A nanobody against an HTH cro/C1-type domain protein

The surface this nanobody covers is mostly helical, with a loop running between the helices. It offers exposed leucines, isoleucines and a methionine, interspersed with polar and charged side chains. The target is an HTH cro/C1-type domain-containing protein from Gammaproteobacteria, and the sequence here may be just one domain of it.

Target sequence: MITSDKQYAAAKKQLDMLTASLSSPKKDDVPAIIAKANRTQLQELVGEIRSSMQEYDDLKNSEPSDIEIHSLDDLMMTPIRYRIAAHMSVDAFGRKVGVSARQIARYEQEGYQNTNTPTLQKILKTLNIHLDGKVAE

Starting nanobody: QVQLQESGGGLVEAGGSLRLSCLGSGLTFSIFGMGWFRQAPGKEREFVASIFLYNGRTNYADSVKGRFTISRDNAKNTVYLQMSSLKPEDTAVYYCAGIIGVWNAVWGQGTQVTVSS

Here is the predicted structure of the unmutated complex.
């Protein structure tokens, strides 16, 4: 997931280089059957990079109140999505939720998978996230 | 300059396991993925597995899915191919490759894997 303007710029640079590489002329370094496999894999990579960039653009053009939570995976990503949609730096977000910028950066790298439960609950409460659910039969 | 060195090949009995290593040096921003290819005698070189450097996503040929695992150790600049449930038809020279483009790759020298019945 792209979480910063720096990562977005790096992804765009990677995409530009990859696109140029897909159009480059034939060389004798690679047999034709291998070139077909390389094209398939590199085209798939293009799609993945573009999708990540589009997600970041969509968040940057949204508001925190537009964030919908439909699963545990969505919930775990919500602090990152909120920060991006609110146009907040890692430092500013850390001040908002009472966590150091260093820790926020680490949490984002780990997708909040290693954040202890009390800390996560504090963050979600500060972001005004309210959960209501029922155990189905 | 990108250079790739394979190791870990050898003779193994059917059903056995082997781990190939590919040590990369001089890896650059323009390498989009690392992969393993193999060539049996009298056959065309074929794709085995790859891993994208951008996001770590892995890809496998149908013939090795569920038996082979590609992984990387960024600290050691090394890509691995863990092979299990090996069959005689897995016998080939295995090549590590750095994927620069459709028609452009850096190749290792290859390592022989022989699976006896």
């Amino acid at each position: 997931m792209i979480t910063s303007d720096k990562q977005y710029a790096a992804a765009k640079k990677q995409l530009d280089m990859l696109t140029a590489s897909l159009s480059s002329p034939k060389k004798d370094d690679v047999p034709a059957i291998i070139a077909k496999a390389n094209r398939t894999q590199l085209q798939e990579l293009v799609g993945e990079i573009r999708s990540s960039m589009q997600e970041y653009d969509d968040l940057k053009n949204s508001e925190p109140s537009d964030i919908e939570i439909h699963s545990l995976d969505d919930l775990m990503m919500t602090p990152i999505r909120y920060r991006i949609a609110a146009h907040m730096s890692v430092d500013a977000f850390g001040r908002k939720v009472g966590v150091s910028a260093r820790q926020i950066a680490r949490y984002e790298q780990e997708g909040y998978q290693n954040t202890n439960t009390p800390t996560l609950q504090k963050i979600l409460k500060t972001l005004n996230i309210h959960l209501d659910g029922k155990v189905a039969e | 300059q990108v250079q790739l060195q394979e190791s870990g090949g050898g003779l193994v009995e059917a059903g056995g396991s082997l781990r190939l290593s590919c040590l990369g040096s001089g890896l650059t921003f323009s390498i989009f993925g690392m992969g393993w290819f193999r060539q049996a005698p009298g056959k065309e070189r074929e794709f085995v597995a790859s891993i994208f450097l951008y996001n770590g996503r892995t890809n496998y040929a149908d013939s090795v899915k569920g038996r082979f695992t590609i992984s990387r150790d960024n600290a050691k600049n090394t890509v691995y191919l863990q092979m299990s449930s090996l069959k005689p038809e897995d016998t080939a020279v295995y090549y590590c490759a750095g994927i620069i483009g459709v028609w452009n790759a850096v190749w290792g020298q290859g390592t022989q894997v022989t699976v006896s019945s």

Every structure here is computed, and every statement about binding comes from a prediction of the interface, with nothing measured. Residues are numbered sequentially along each chain, without an antibody numbering scheme.

At the outset, the binder's CDR1 lies near target M17, CDR2 runs along the target helix from Q41 to I49, and CDR3 reaches toward the target's L22, K26 and A35. Framework side chains also take part, mainly around target I34. Each mutant is made from the working design, meaning the best one so far, and is compared with it. Changes always refer to the binder.

1. Should R57->L be adopted, the target is predicted to be held more weakly. In the working design this CDR2 arginine lies against target E48 and forms a salt bridge with it. Leucine keeps some hydrocarbon bulk but has no charge to offer the carboxylate, which is the likely cost. The mutant has no reliable placement on the target, so its new contacts cannot be read. The arginine stays.

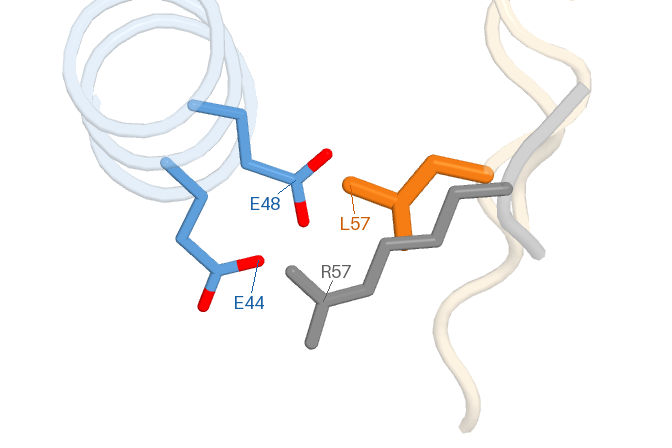
R57->L beside target E44 and E48, with the old side chain in gray, the new one in orange and the target's residues in blue. Dashes in these pictures mark polar contacts in a single prediction; the text counts only contacts that most of the models share.

2. R57->N makes the binder bind worse, according to the prediction. Asparagine can donate hydrogen bonds, but it is neutral and much shorter than arginine, and again no dependable complex emerges. With both a greasy and a polar replacement falling short, I infer that target E48 is best met by a long, positively charged side chain. R57 is kept.

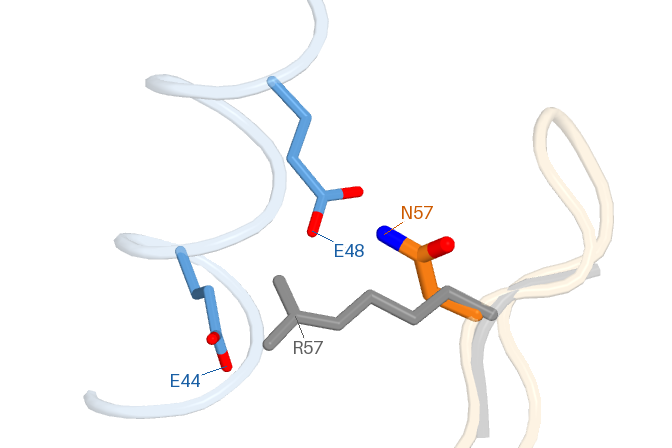
R57->N near target E44 and E48, with the mutant laid onto the earlier design's pose.

3. For Y54->I, predicted binding is lower. The CDR2 tyrosine rests against target L45 and I49, a hydrophobic patch that might seem to suit isoleucine too. But isoleucine is shorter and branches close to the backbone, so it probably cannot cover the patch as a flat ring does. The mutant's position on the target is uncertain, and the change is dropped.

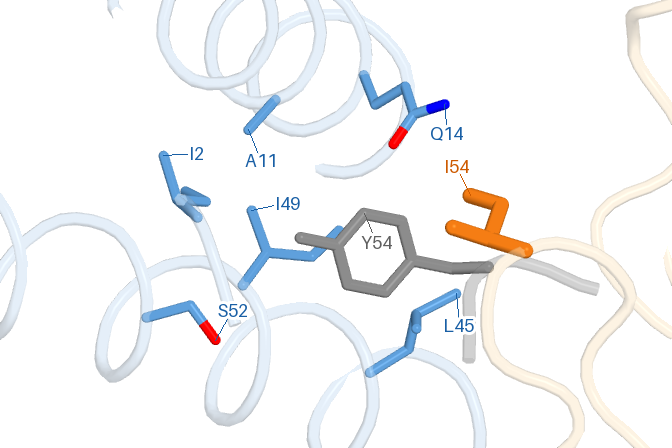
Y54->I among target I2, A11, Q14, L45, I49 and S52.

4. Taken on its own, F52->V appears to disfavor binding in the model. This CDR2 phenylalanine lies across target Q41 and L45, a helical turn apart. Valine is still hydrophobic but probably too small to span them, though the modelled complex is too uncertain to show that. The working design keeps its phenylalanine.

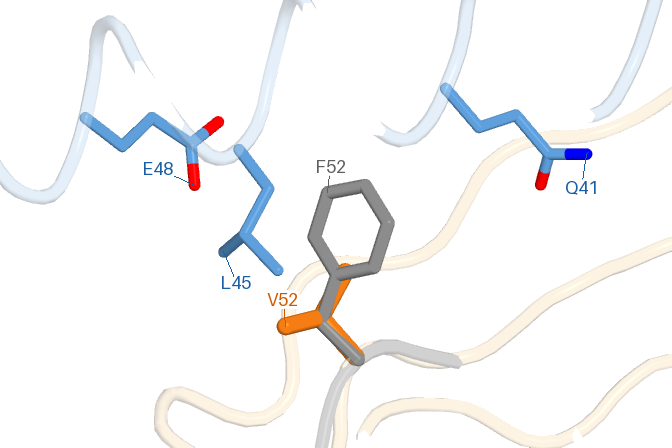
F52->V near target Q41, L45 and E48, with the mutant laid onto the earlier design's pose.

5. Next is W103->M, and the predicted outcome is a loss of affinity. The CDR3 tryptophan sits against target K26, A32 and A35, where the small alanines leave room for a broad ring and the lysine offers a long aliphatic stem. A narrow, flexible methionine would presumably fill that space less well. No trustworthy pose is found, and the tryptophan remains.

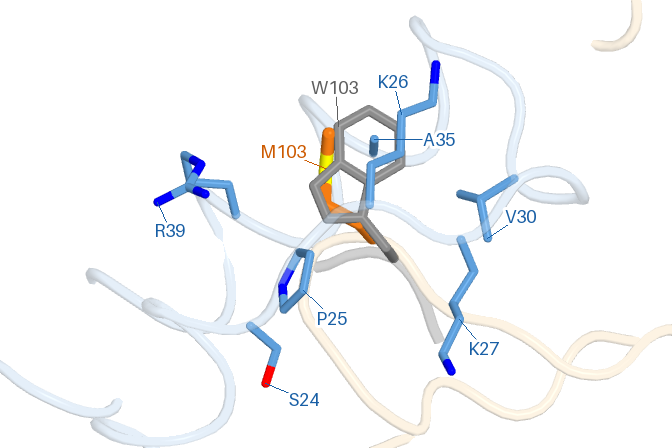
W103->M with the target's S24 to K27 stretch, V30, A35 and R39.

6. The way I read the prediction, F32->M/I99->R is a large loss for binding. Binder F32, in CDR1, nestles among target Q14, M17, L18, S21 and L42, while I99, in CDR3, also meets target L42. The mutant gives up a ring and brings a charge next to that leucine, and it no longer settles convincingly on the target. Either change could be responsible, or both, and neither is carried forward.

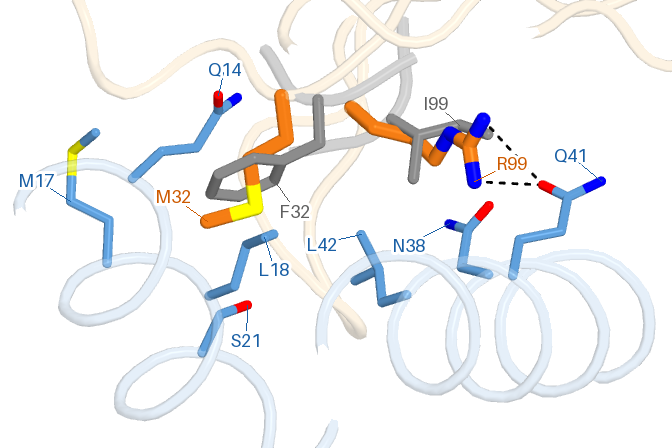
F32->M/I99->R with target Q14, M17, L18, S21, N38, Q41 and L42.

7. Should F29->P be adopted, the target is expected to be held about as tightly as before. The CDR1 phenylalanine leans on target K13 and M17, whereas proline only grazes Q14 and M17. Giving up this ring costs little, which suggests that it lies at the margin of the interface and bears little load. With nothing gained, the working design stays as it is.

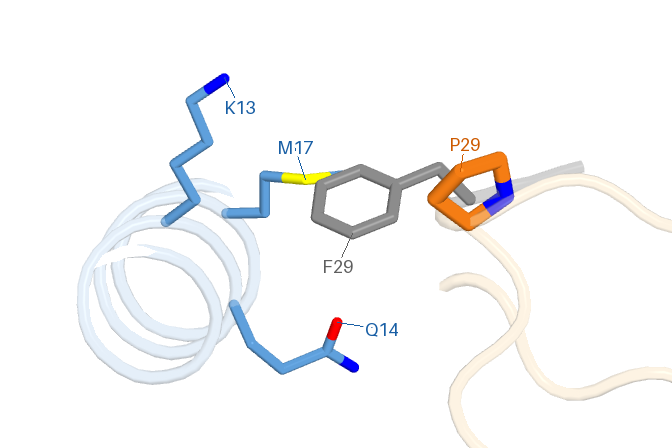
F29->P beside target K13, Q14 and M17.

8. N59->H/N104->S makes the binder bind better in the prediction. In CDR2, N59 only brushes target Q41 and E44, while histidine lies against both and hydrogen-bonds to E44. In CDR3, N104 skims target K27, D29 and V30, and serine keeps a light touch on the last two. Binder Y54 also picks up a hydrogen bond to target S52. The histidine is the more obvious explanation, since its ring supplies both surface and a partner for the carboxylate, but the changes arrive together and the credit cannot be divided. Both enter the working design.

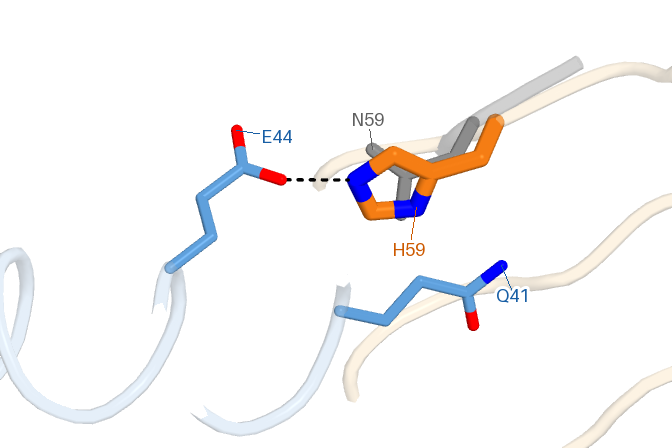
N59->H beside target Q41 and E44.

9. For S104->F, computed binding is much lower. The newly installed serine makes only glancing contact with D29 and V30 of the target loop. A phenyl ring may be too bulky there, and it makes a poor neighbor for an aspartate. The mutant has no well-defined pose in which to check this, and serine stays.

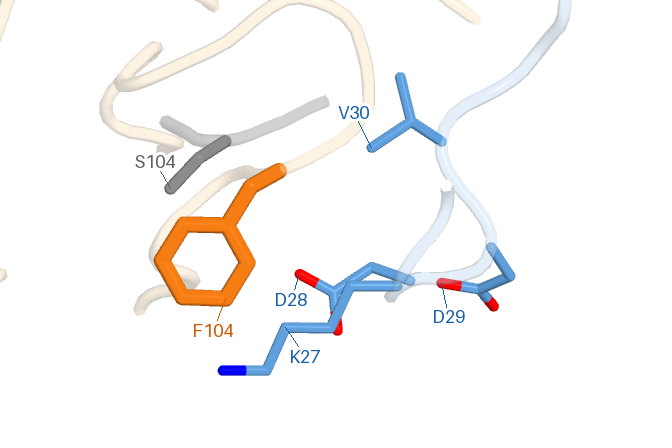
S104->F next to target K27, D28, D29 and V30.

10. Taken on its own, S104->G appears to disfavor binding strongly in the model, and the placement again becomes unreliable. Losing such faint contacts with target D29 and V30 hardly explains so large an effect. Glycine may loosen CDR3 right beside W103. Since asparagine and serine both support a modelled complex, while phenylalanine and glycine do not, the position seems to suit a modest polar side chain. S104 is retained.

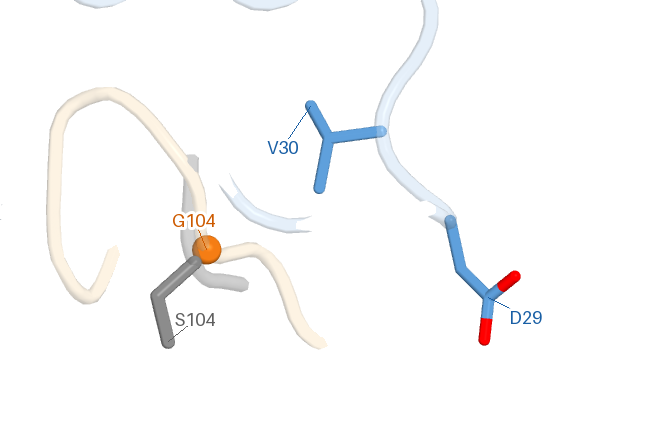
S104->G next to target D29 and V30.

11. With F52->P/I99->Y, the predicted outcome is a loss of affinity. In the working design, binder F52 covers target Q41, L45 and E48, but proline reaches only Q41. Tyrosine at 99 leaves target L42 and meets V30, I34 and N38 instead. The whole binder shifts, so that its F32 gains target N38 and loses Q14, M17 and L18. The new contacts apparently do not make up for the old hydrophobic seat, although I cannot say which change drives the move. Both are set aside.

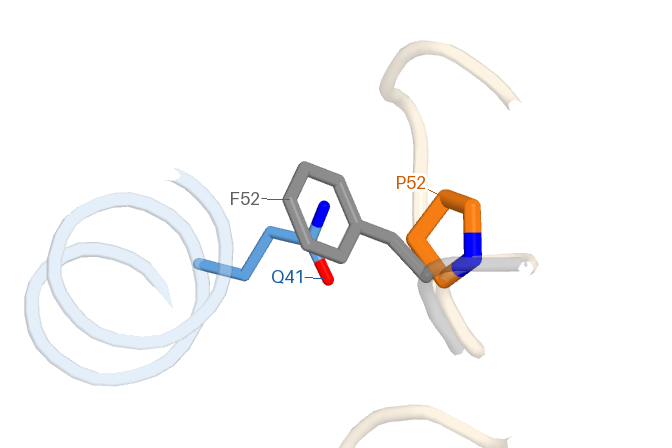
F52->P beside target Q41, with the old binder laid onto the new pose.

12. As I see it, the model makes V102->F a large loss for binding. This CDR3 valine fits among target L22, A35 and R39, and its backbone hydrogen-bonds to target N38. A phenyl ring probably overfills the space and could pull that backbone away from its partner. No credible arrangement of the complex is found, and valine is kept.

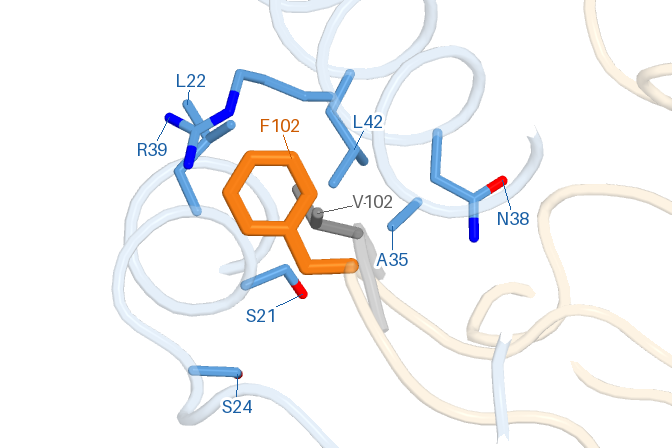
V102->F surrounded by target S21, L22, S24, A35, N38, R39 and L42.

13. Should V102->M be adopted, the target is predicted to be held far more weakly. Methionine is slimmer and more flexible than phenylalanine, yet it too leaves the binder without a secure placement. Both are longer than valine and lack its branching next to the backbone. The recess between target L22, A35 and R39 therefore seems to call for a compact shape as well as hydrophobicity. V102 stays.

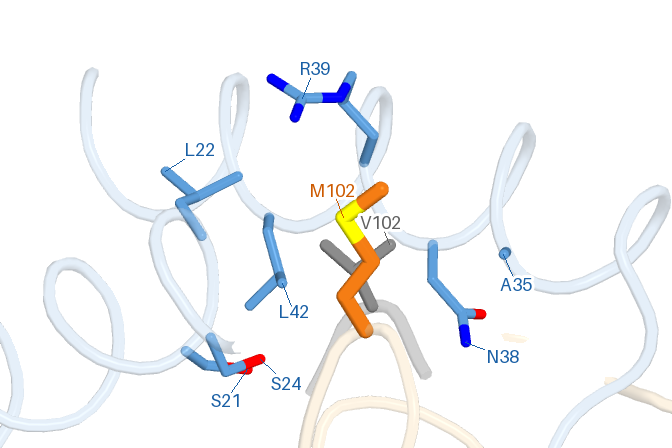
V102->M surrounded by target S21, L22, S24, A35, N38, R39 and L42.

14. G101->H makes the binder bind far worse, by prediction. In the working design this CDR3 glycine hydrogen-bonds through its backbone to target N38. Such a close approach may leave no room for a side chain, or the loop may need a backbone conformation that favors glycine. The mutant's pose is too doubtful to distinguish these, and the glycine is kept.

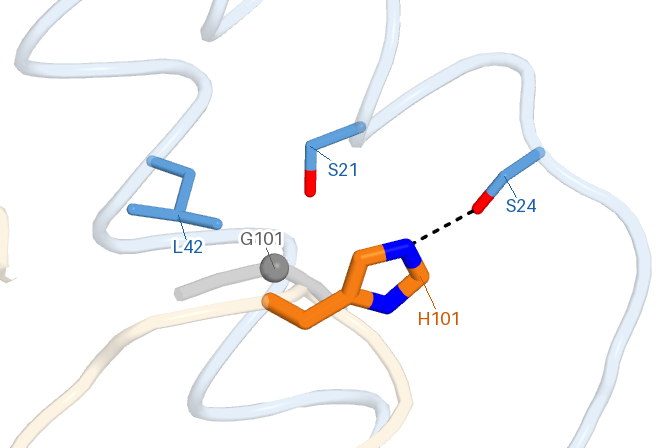
G101->H near target S21, S24 and L42.

15. For G33->I, predicted binding is much higher. This CDR1 glycine has no consistent contact with the target, whereas isoleucine reaches target Q41 and L42. Nearby, binder Y54 gains target A11 and binder I99 gains N38, while binder F32 loses L45. The likely explanation is that isoleucine fills a vacancy in the middle of the interface, burying hydrophobic surface against the leucine and the glutamine's stem. Unlike G101, this glycine seems to have had unused space beside it. I33 joins the working design.

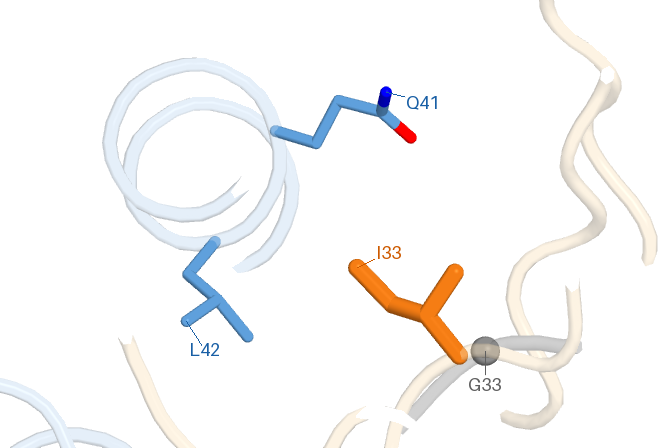
G33->I beside target Q41 and L42.

16. Taken on its own, Y54->F appears to favor binding in the model. The tyrosine contacts target A11, L45 and I49 and hydrogen-bonds to S52. Phenylalanine gives up that bond but keeps those neighbors, lies against S52 and adds target I2. Binder H59 also trades its nonpolar contact with target E44 for one with Q41. Together with the earlier isoleucine result, this suggests that the ring is what counts, and that the largely nonpolar site suits it better without a hydroxyl. F54 is carried forward.

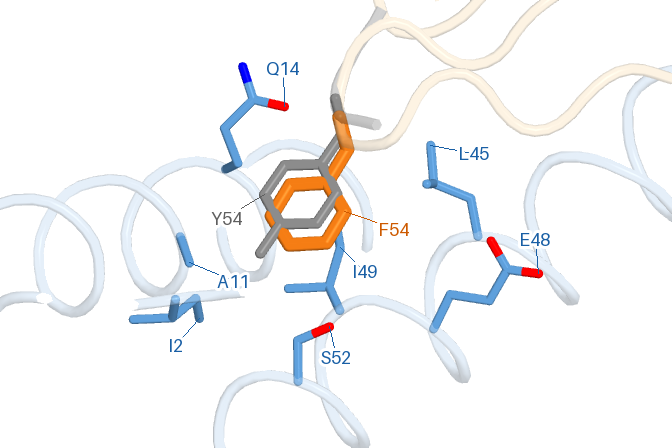
Y54->F among target I2, A11, Q14, L45, E48, I49 and S52.

17. For S30->P, the predicted outcome is essentially no change in affinity. The CDR1 serine just brushes target M17, and proline makes fuller contact with it. That extra contact brings no clear benefit, which fits the impression from position 29 that this edge of CDR1 is tolerant and contributes little. The serine is left in place.

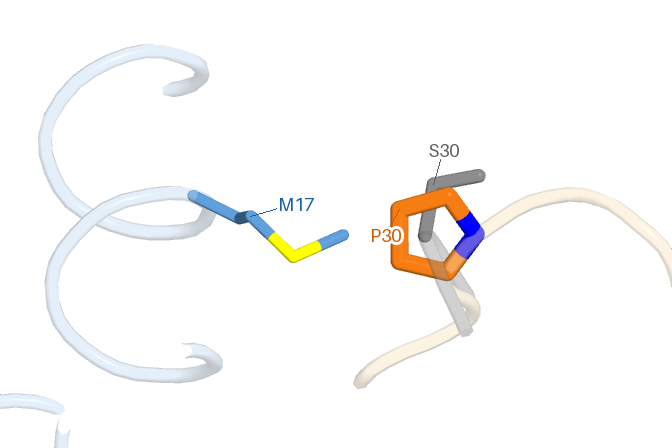
S30->P beside target M17.

The best design overall is the mutant from step 16, which carries G33->I/Y54->F/N59->H/N104->S. It is predicted to bind far better than the starting nanobody, and its interface is modelled with confidence.

Final nanobody: QVQLQESGGGLVEAGGSLRLSCLGSGLTFSIFIMGWFRQAPGKEREFVASIFLFNGRTHYADSVKGRFTISRDNAKNTVYLQMSSLKPEDTAVYYCAGIIGVWSAVWGQGTQVTVSS

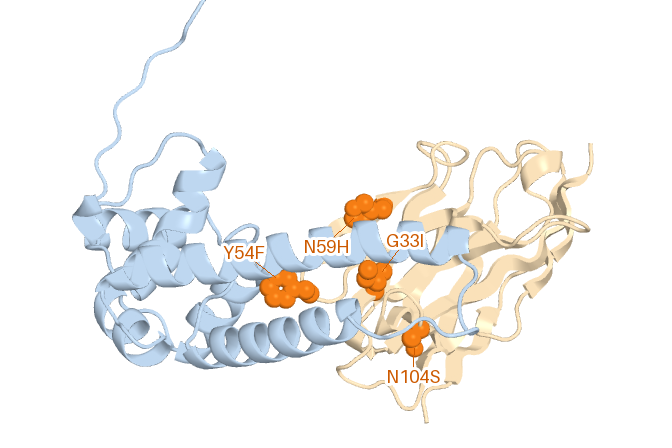
The whole final complex, with the target in pale blue, the binder in pale orange and the side chains that differ from the start as orange spheres.

What the predictions favor on this target is a well-filled hydrophobic center. Binder F32, I33 and I99 gather around target L42, with F32 extending to M17 and L18, and isoleucine at 33 is much preferred to glycine. Aromatic rings at binder 52 and 54 cover target L45 and I49, with phenylalanine the best residue tried at 54. In CDR3, the preference is for glycine at 101, a compact valine at 102 whose backbone meets target N38, a broad tryptophan at 103 and a small polar residue at 104. Binder framework residues F37, R45 and W107 cover target I34, though they are never varied here.

Along the polar side, the predictions favor a long positive side chain at binder 57 for target E48. The final model also has hydrogen bonds from binder N55 to target E48, H59 to E44 and S50 to Q41, none of them tested alone. The things to avoid are neutralizing binder 57, replacing the rings at 52, 54 or 103 with smaller aliphatic groups, adding bulk at 101, 102 or 104, and stripping 104 down to glycine. Both paired changes involving position 99 are also disfavored, while proline at binder 29 or 30 makes little predicted difference.